# Minibinder mutations against a bacterial DUF4426 domain-containing protein

The target is a bacterial DUF4426 domain-containing protein.

Target sequence: MRTKIAQIALPLLYLFSANLLAENSTTIPGYKIHHNALPTAALDSEVAKAYQIQRSKYRGLLNVSVIKTQAGTTGSPAHAIVQAYATNILGQRIDIPMREVKETGAIYYLGEFRITDRETLNFSIKVKPKGEPRFYKAQLKQQFFID

Starting binder: SEKKVRIRLVYPADDPIADFTSPDNPSFEDAMRDAAKEWNADLTIEFIGRTDDETVYLVELPPPGFFKFIFLYNMARDEVLAAAQ

Here is the predicted structure of the unmutated complex.
Amino acid sequence: MRTKIAQIALPLLYLFSANLLAENSTTIPGYKIHHNALPTAALDSEVAKAYQIQRSKYRGLLNVSVIKTQAGTTGSPAHAIVQAYATNILGQRIDIPMREVKETGAIYYLGEFRITDRETLNFSIKVKPKGEPRFYKAQLKQQFFID
Amino acid sequence: SEKKVRIRLVYPADDPIADFTSPDNPSFEDAMRDAAKEWNADLTIEFIGRTDDETVYLVELPPPGFFKFIFLYNMARDEVLAAAQ
Repeated sequence: MRTKIAQIALPLLYLFSANLLAENSTTIPGYKIHHNALPTAALDSEVAKAYQIQRSKYRGLLNVSVIKTQAGTTGSPAHAIVQAYATNILGQRIDIPMREVKETGAIYYLGEFRITDRETLNFSIKVKPKGEPRFYKAQLKQQFFID
Repeated sequence: SEKKVRIRLVYPADDPIADFTSPDNPSFEDAMRDAAKEWNADLTIEFIGRTDDETVYLVELPPPGFFKFIFLYNMARDEVLAAAQ
């Protein structure tokens, strides 16, 4: 029987630096779109397994959440059609198939893509919230480092 | 009956949120607690300490937890930064 504190701290402790999350939101009429990109190697193996994500130093993850805004609250989760691609500095396009993941009280859209060391990717995200007539755009620029 | 996911959240001193963190300003962890309450999430956040280089919190929530943590973190960060404008 190890010390209870040491056992709790070791198996499930993640180091999360706020620097891993760049500009994380885009405001559109009636909604806020949260978006984050990170290497899949940054995920703990049990987290990656739980979300069916392939951990690799050559793979990234795009996470998008769509929040319907309401004054006086943080909003409510919204279903949407979410489409994404990334473009490198040479203009080469990388399509990112997005899938919906639901948890109690939350909806996420997850997509995986390939990354290369020191590569800067520009993400183009299009979101059509359920019940809305159009797609809205969000953008995210991020450089990835491997090693 | 389930294990908690424990996340050591580290803010470098140059992060825009750093001015809204303990011990001087609890705005960030208060926003995290408010978001957790509003979204009915079983999340706790505890200030661990601050050095010249960084501020550290310990965050706990039910597994698998990670993207729920990111979801709540994004909302808390937006609220704090919007209020500072």

All structures here are predicted, and every effect on binding is computed from them rather than measured.

## Step 1: F67→R + D78→N

With F67→R + D78→N, the binder is predicted to fall far short of the starting sequence, which remains our working design. Both positions lie on binder helix 2, where F67 sits among target Y51, I53, L61, N63, Y108 and L110, and D78 forms a salt bridge with target K32. The variant has no reliable pose. Burying a charge and losing an ion pair could each hurt, and this step cannot separate them.

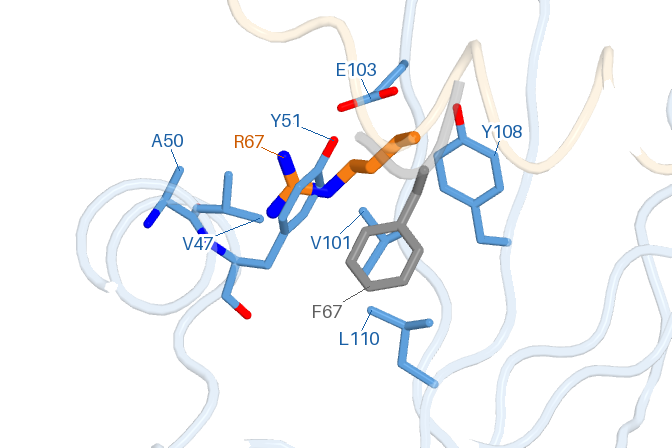
F67→R laid onto the earlier pose, with the old side chain gray, the new one orange, and target residues including Y51, Y108 and L110 blue. These views use one predicted model apiece and draw its polar contacts as dashes; the text follows the consensus of the predictions, so the two can differ.

## Step 2: F67→W

The computed verdict on F67→W is an impaired binder. It cannot be placed with confidence, but since tryptophan is still aromatic, the likely trouble is fitting a larger ring between target Y51 and Y108.

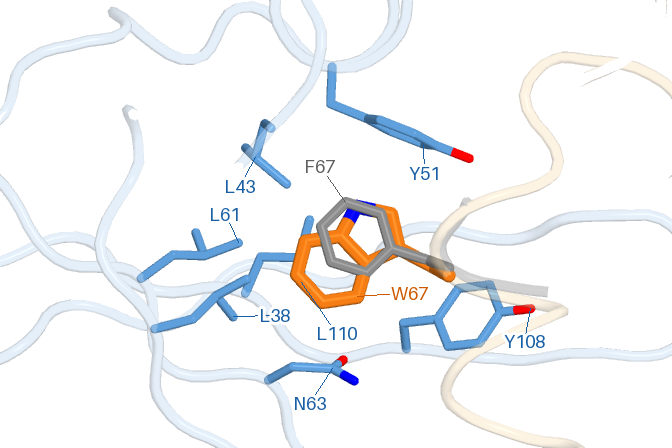
F67→W among target Y51, L61, Y108 and L110.

## Step 3: I70→E

Relative to the working design, I70→E is expected to bind worse. On helix 2, I70 only grazes target N36 and N63, and the variant's pose is uncertain. The contacts explain little, though a carboxylate may be costly to shield from water here.

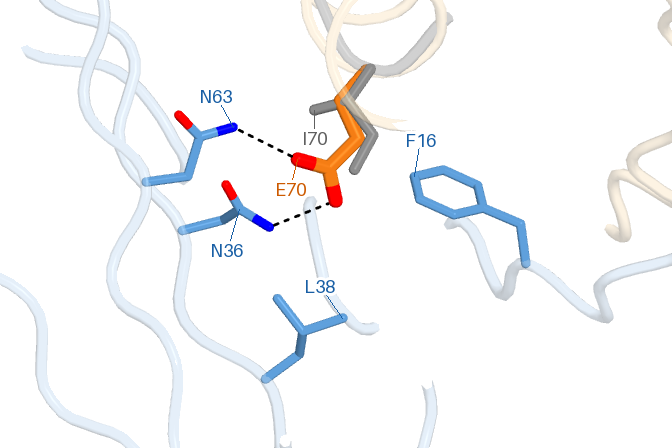
I70→E near target N36, L38 and N63.

## Step 4: E38→Q

The model suggests that E38→Q leaves affinity about where it was. On helix 1, glutamine loses the packing against target T73 but keeps both hydrogen bonds to target T74, so the charge seems dispensable. E38 stays.

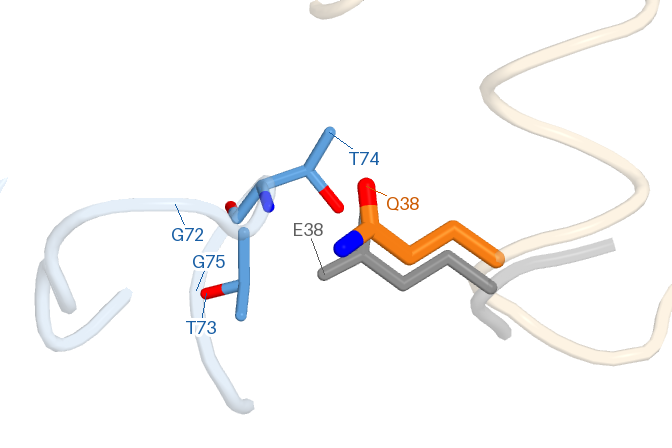
E38→Q beside target T73 and T74.

## Step 5: M75→W

Following M75→W, predicted binding is about as strong as before. Methionine on helix 2 touches target I67 and T74, while tryptophan keeps only T74. The binder shifts, and its W39 and F71 exchange some partners, perhaps balancing gains against losses. M75 is retained.

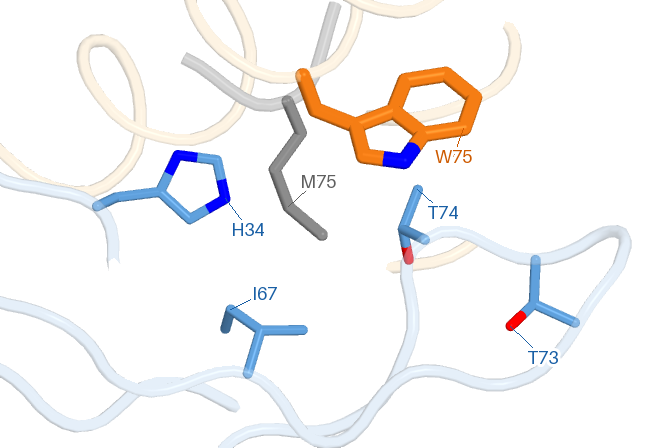
M75→W near target H34, I67 and T74.

## Step 6: F67→G

F67→G makes modelled binding much weaker. Glycine removes the ring that lies against target Y51, L61 and Y108, and may also loosen the helix. No dependable pose emerges, consistent with F67 being an anchor.

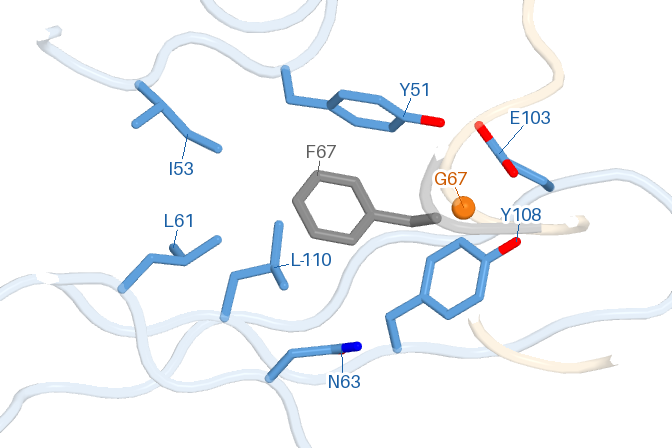
F67→G laid onto the earlier pose, among target Y51, L61 and Y108.

## Step 7: F67→N + F69→V

The F67→N + F69→V variant is predicted to trail the working design by a wide margin. Its placement is unresolved. F69, also on helix 2, has no consistent target partner, so suspicion falls on the small, polar asparagine in a largely hydrophobic site, although neither mutation is isolated.

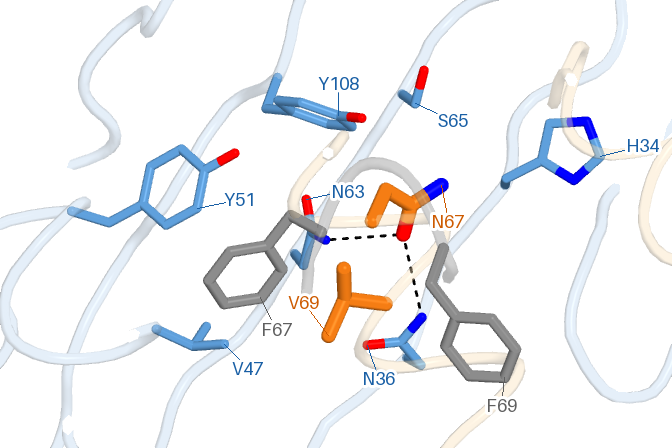
F67→N + F69→V with target Y51, N63 and Y108.

## Step 8: P64→R

For P64→R, the prediction is a greatly improved binder. Proline, in the loop before helix 2, rests against target A50 and Y51. Arginine forms a salt bridge with target E103 and a hydrogen bond from its own backbone to Y51, while binder P63 settles against target E46 and V47. Both the charge and the backbone NH, which proline lacks, could contribute. Despite a few contacts lost elsewhere, this becomes the working design.

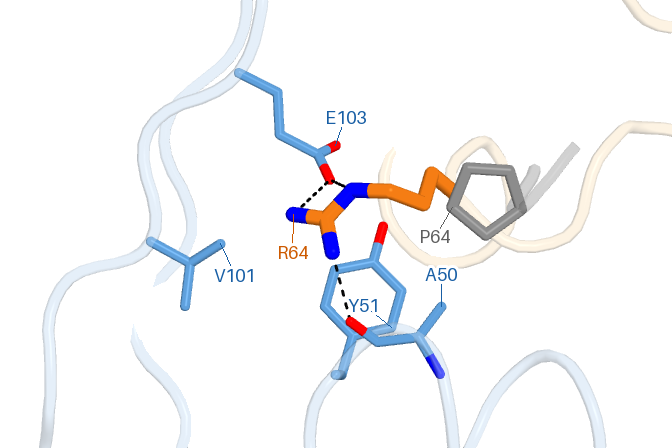
P64→R beside target A50, Y51 and E103.

## Step 9: Y73→W

Against the new working design, Y73→W is expected to bind worse. Tyrosine on helix 2 leans on target L21, whereas the bulkier tryptophan finds no lasting partner. The binder moves, and R6 and I7 on its first strand lose contact with target L13, Y14 and F16.

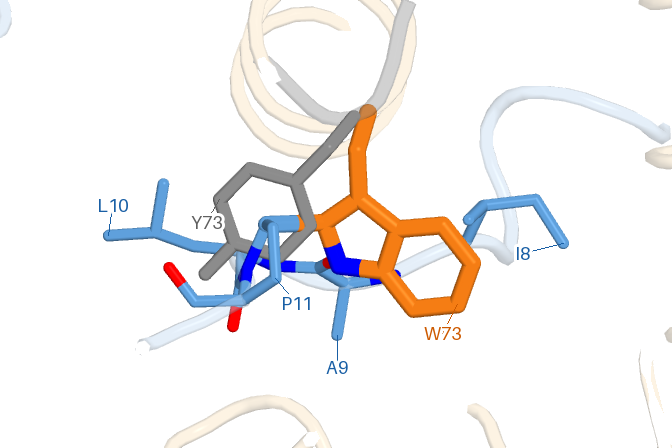
Y73→W with the old binder laid onto the new pose, near target I8, A9, L10 and P11.

## Step 10: K68→V

The model puts affinity lower after K68→V. Lysine on helix 2 hydrogen-bonds to the backbone of target T104, which a valine side chain cannot do. Valine lies against target Y108 instead, the pose shifts, and the same strand contacts disappear. The new packing apparently does not compensate.

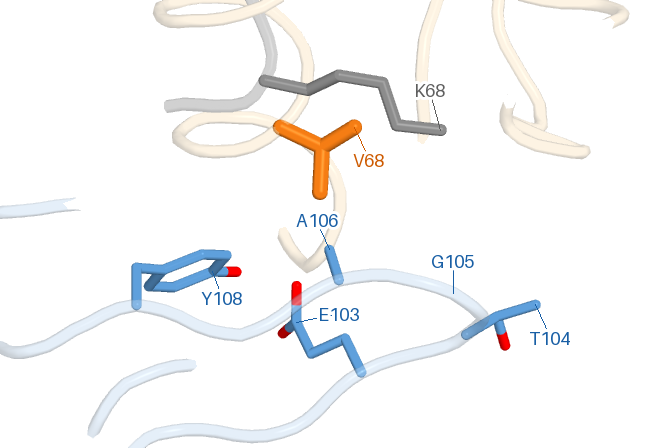
K68→V near target T104 and Y108.

## Step 11: K3→V

After K3→V, the binder is predicted to hold the target about as well as before. This loop lysine only brushes target E46. Valine makes fuller contact with it, to no evident benefit, so K3 stays.

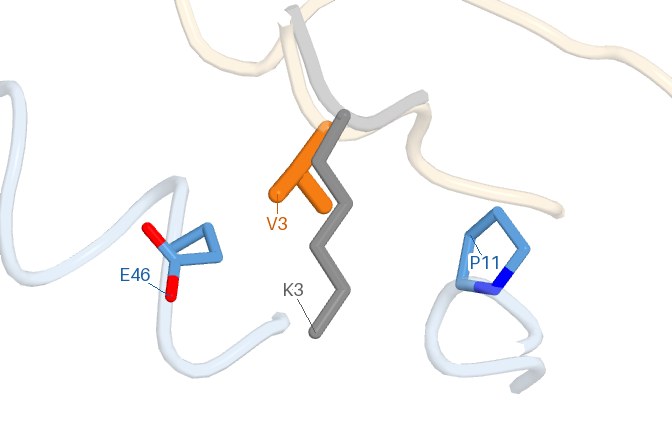
K3→V with target P11 and E46.

## Step 12: K3→E

K3→E weakens computed binding. Glutamate also touches target E46, but brings two negative charges together. Since valine is tolerated, repulsion is a likelier cause than loss of the lysine.

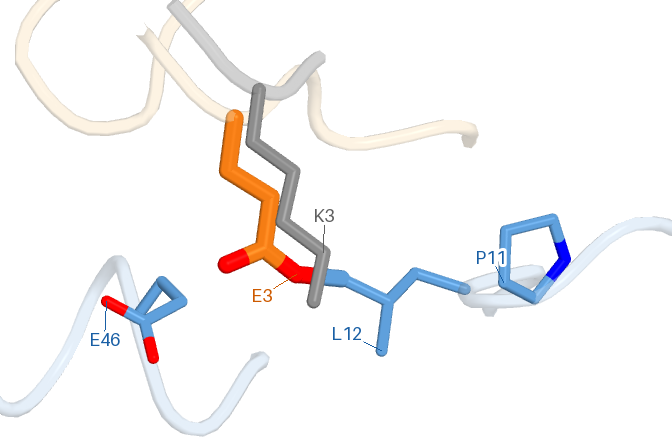
K3→E with target P11, L12 and E46.

## Step 13: F66→L + N74→I

With F66→L + N74→I, the binder is predicted to underperform the working design badly. On helix 2, F66 spans target F16 and V47, while leucine reaches only V47. Binder N74 touches target H34, while isoleucine meets target N24. The shifted pose also costs a backbone hydrogen bond between binder V10 and target A18. Either mutation could be responsible.

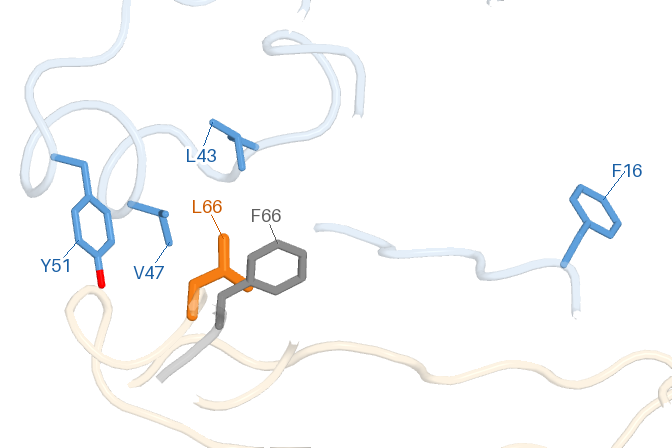
F66→L among target F16, L43, V47 and Y51.

## Step 14: F67→H

The modelled verdict on F67→H is a severely impaired binder. No trustworthy pose replaces the phenylalanine's packing against target Y51, L61, N63, Y108 and L110. Histidine is smaller and more polar, so a ring alone seems insufficient.

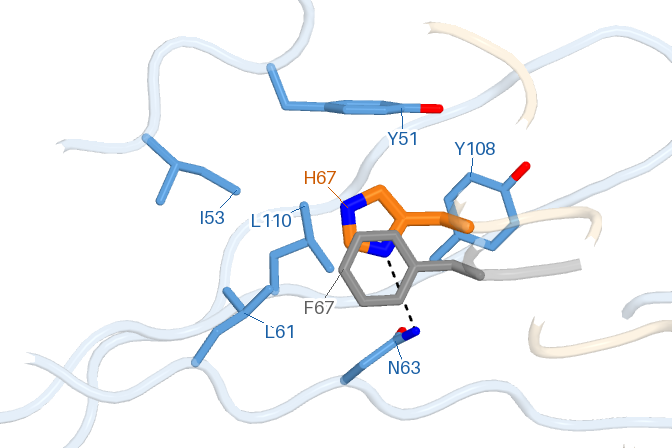
F67→H among target Y51, L61, N63 and Y108.

## Step 15: F66→L + K68→S

Compared with the working design, F66→L + K68→S is expected to bind far worse. The pose is uncertain, but leucine offers less surface to target F16 and V47, and serine is probably too short to reach target T104. Both pairs containing F66→L fare badly, which casts suspicion on it without isolating it.

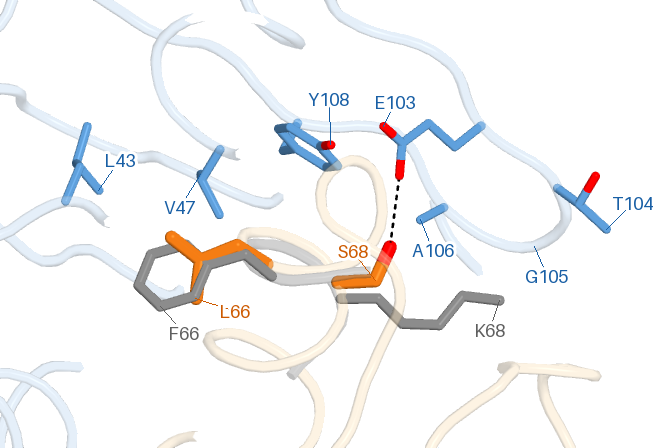
F66→L + K68→S near target L43, V47, T104 and Y108.

## Step 16: Y73→E

The model suggests that Y73→E leaves affinity much lower. A charge replaces the ring lying against target L21, and the binder cannot be reliably placed. As tryptophan also loses ground, both size and nonpolar surface may matter here.

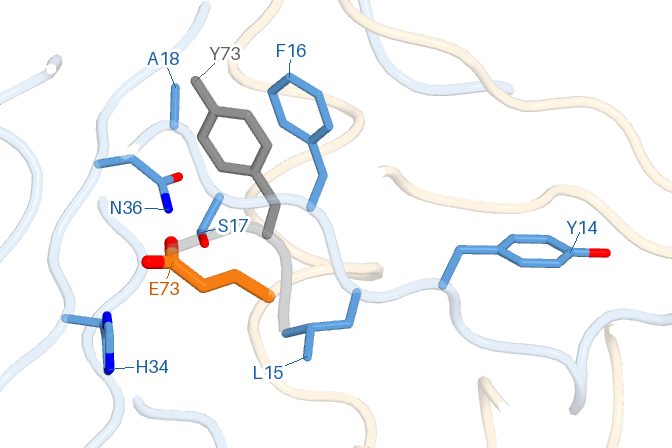
Y73→E near target L15, F16 and A18.

## Step 17: F71→L

Following F71→L, the binder is predicted to bind more strongly. Phenylalanine on helix 2 contacts target S65, I67 and A106; leucine keeps I67 and picks up target H34. The smaller side chain may let the helix seat better, and in the shifted pose binder W39 also reaches target I67. The strand contacts lost in steps 9 and 10 disappear here too, so they seem dispensable. L71 joins R64 in the working design.

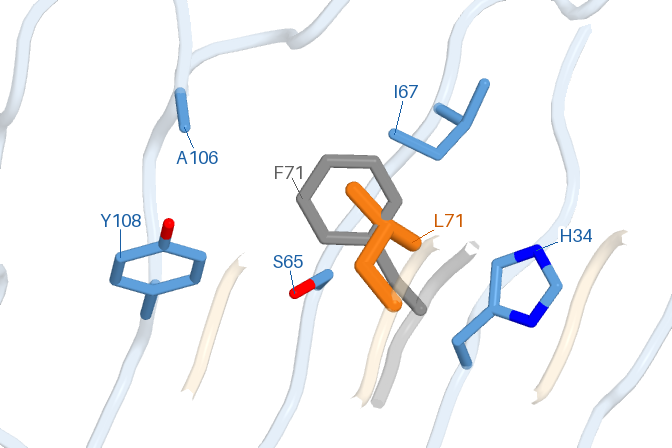
F71→L among target H34, S65, I67 and A106.

## Step 18: Y11→I + D78→E

Y11→I + D78→E makes predicted binding stronger, and both are kept. Position 11, on the first strand, has no persistent target contact before or after. Binder E78 repeats aspartate's hydrogen bond to target S25 and salt bridge with target K32. Elsewhere, binder V5 gains target E46 and binder Y73 loses target F16. These contacts do not explain the gain, and neither mutation can take sole credit.

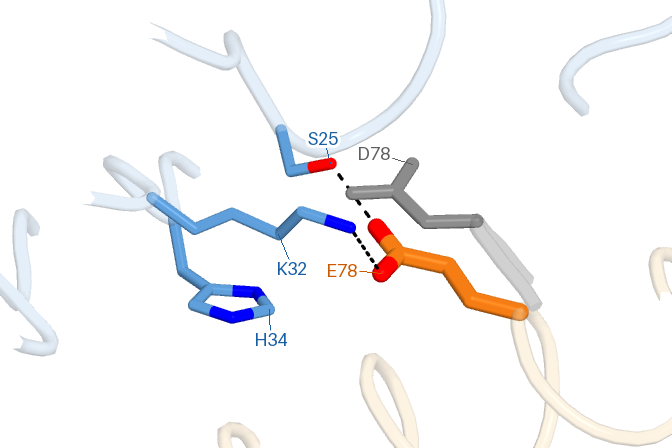
D78→E beside target S25, K32 and H34.

## The final design

The best design carries Y11→I + P64→R + F71→L + D78→E and is predicted to bind far better than the start, with a confidently modelled interface.

Final binder: SEKKVRIRLVIPADDPIADFTSPDNPSFEDAMRDAAKEWNADLTIEFIGRTDDETVYLVELPPRGFFKFILLYNMAREEVLAAAQ

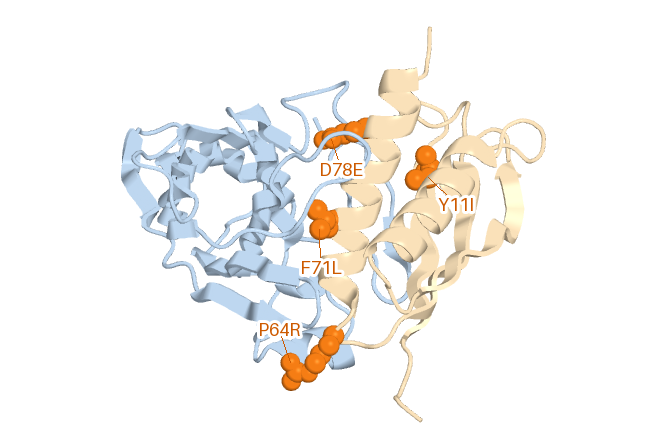
The whole final complex, with the target pale blue, the binder pale orange, and side chains that differ from the start as orange spheres.

## What this target wants

The predictions favor an interface built on binder helix 2 and the loop before it. The clearest preference is phenylalanine at 67, against target Y51, L61, Y108 and L110. Arginine at 64 gives the largest gain, though its salt bridge is absent from the final model, where it hydrogen-bonds to target A50 and Y51. Leucine beats phenylalanine at 71, beside target H34 and I67.

Around this core, they favor lysine at 68 to reach the target backbone, and tyrosine at 73, although that residue has no steady contact in the final model. Support for binder F66, N74 and an acid at 78 facing target K32 rests only on contacts and paired mutations. Binder E38 and W39 hold the loop around target T74, with glutamine serving about equally at 38.

The predictions argue against enlarging or removing the ring at 67 or making it polar, against tryptophan at 73 or valine at 68, and against glutamate at binder positions 3, 70 and 73.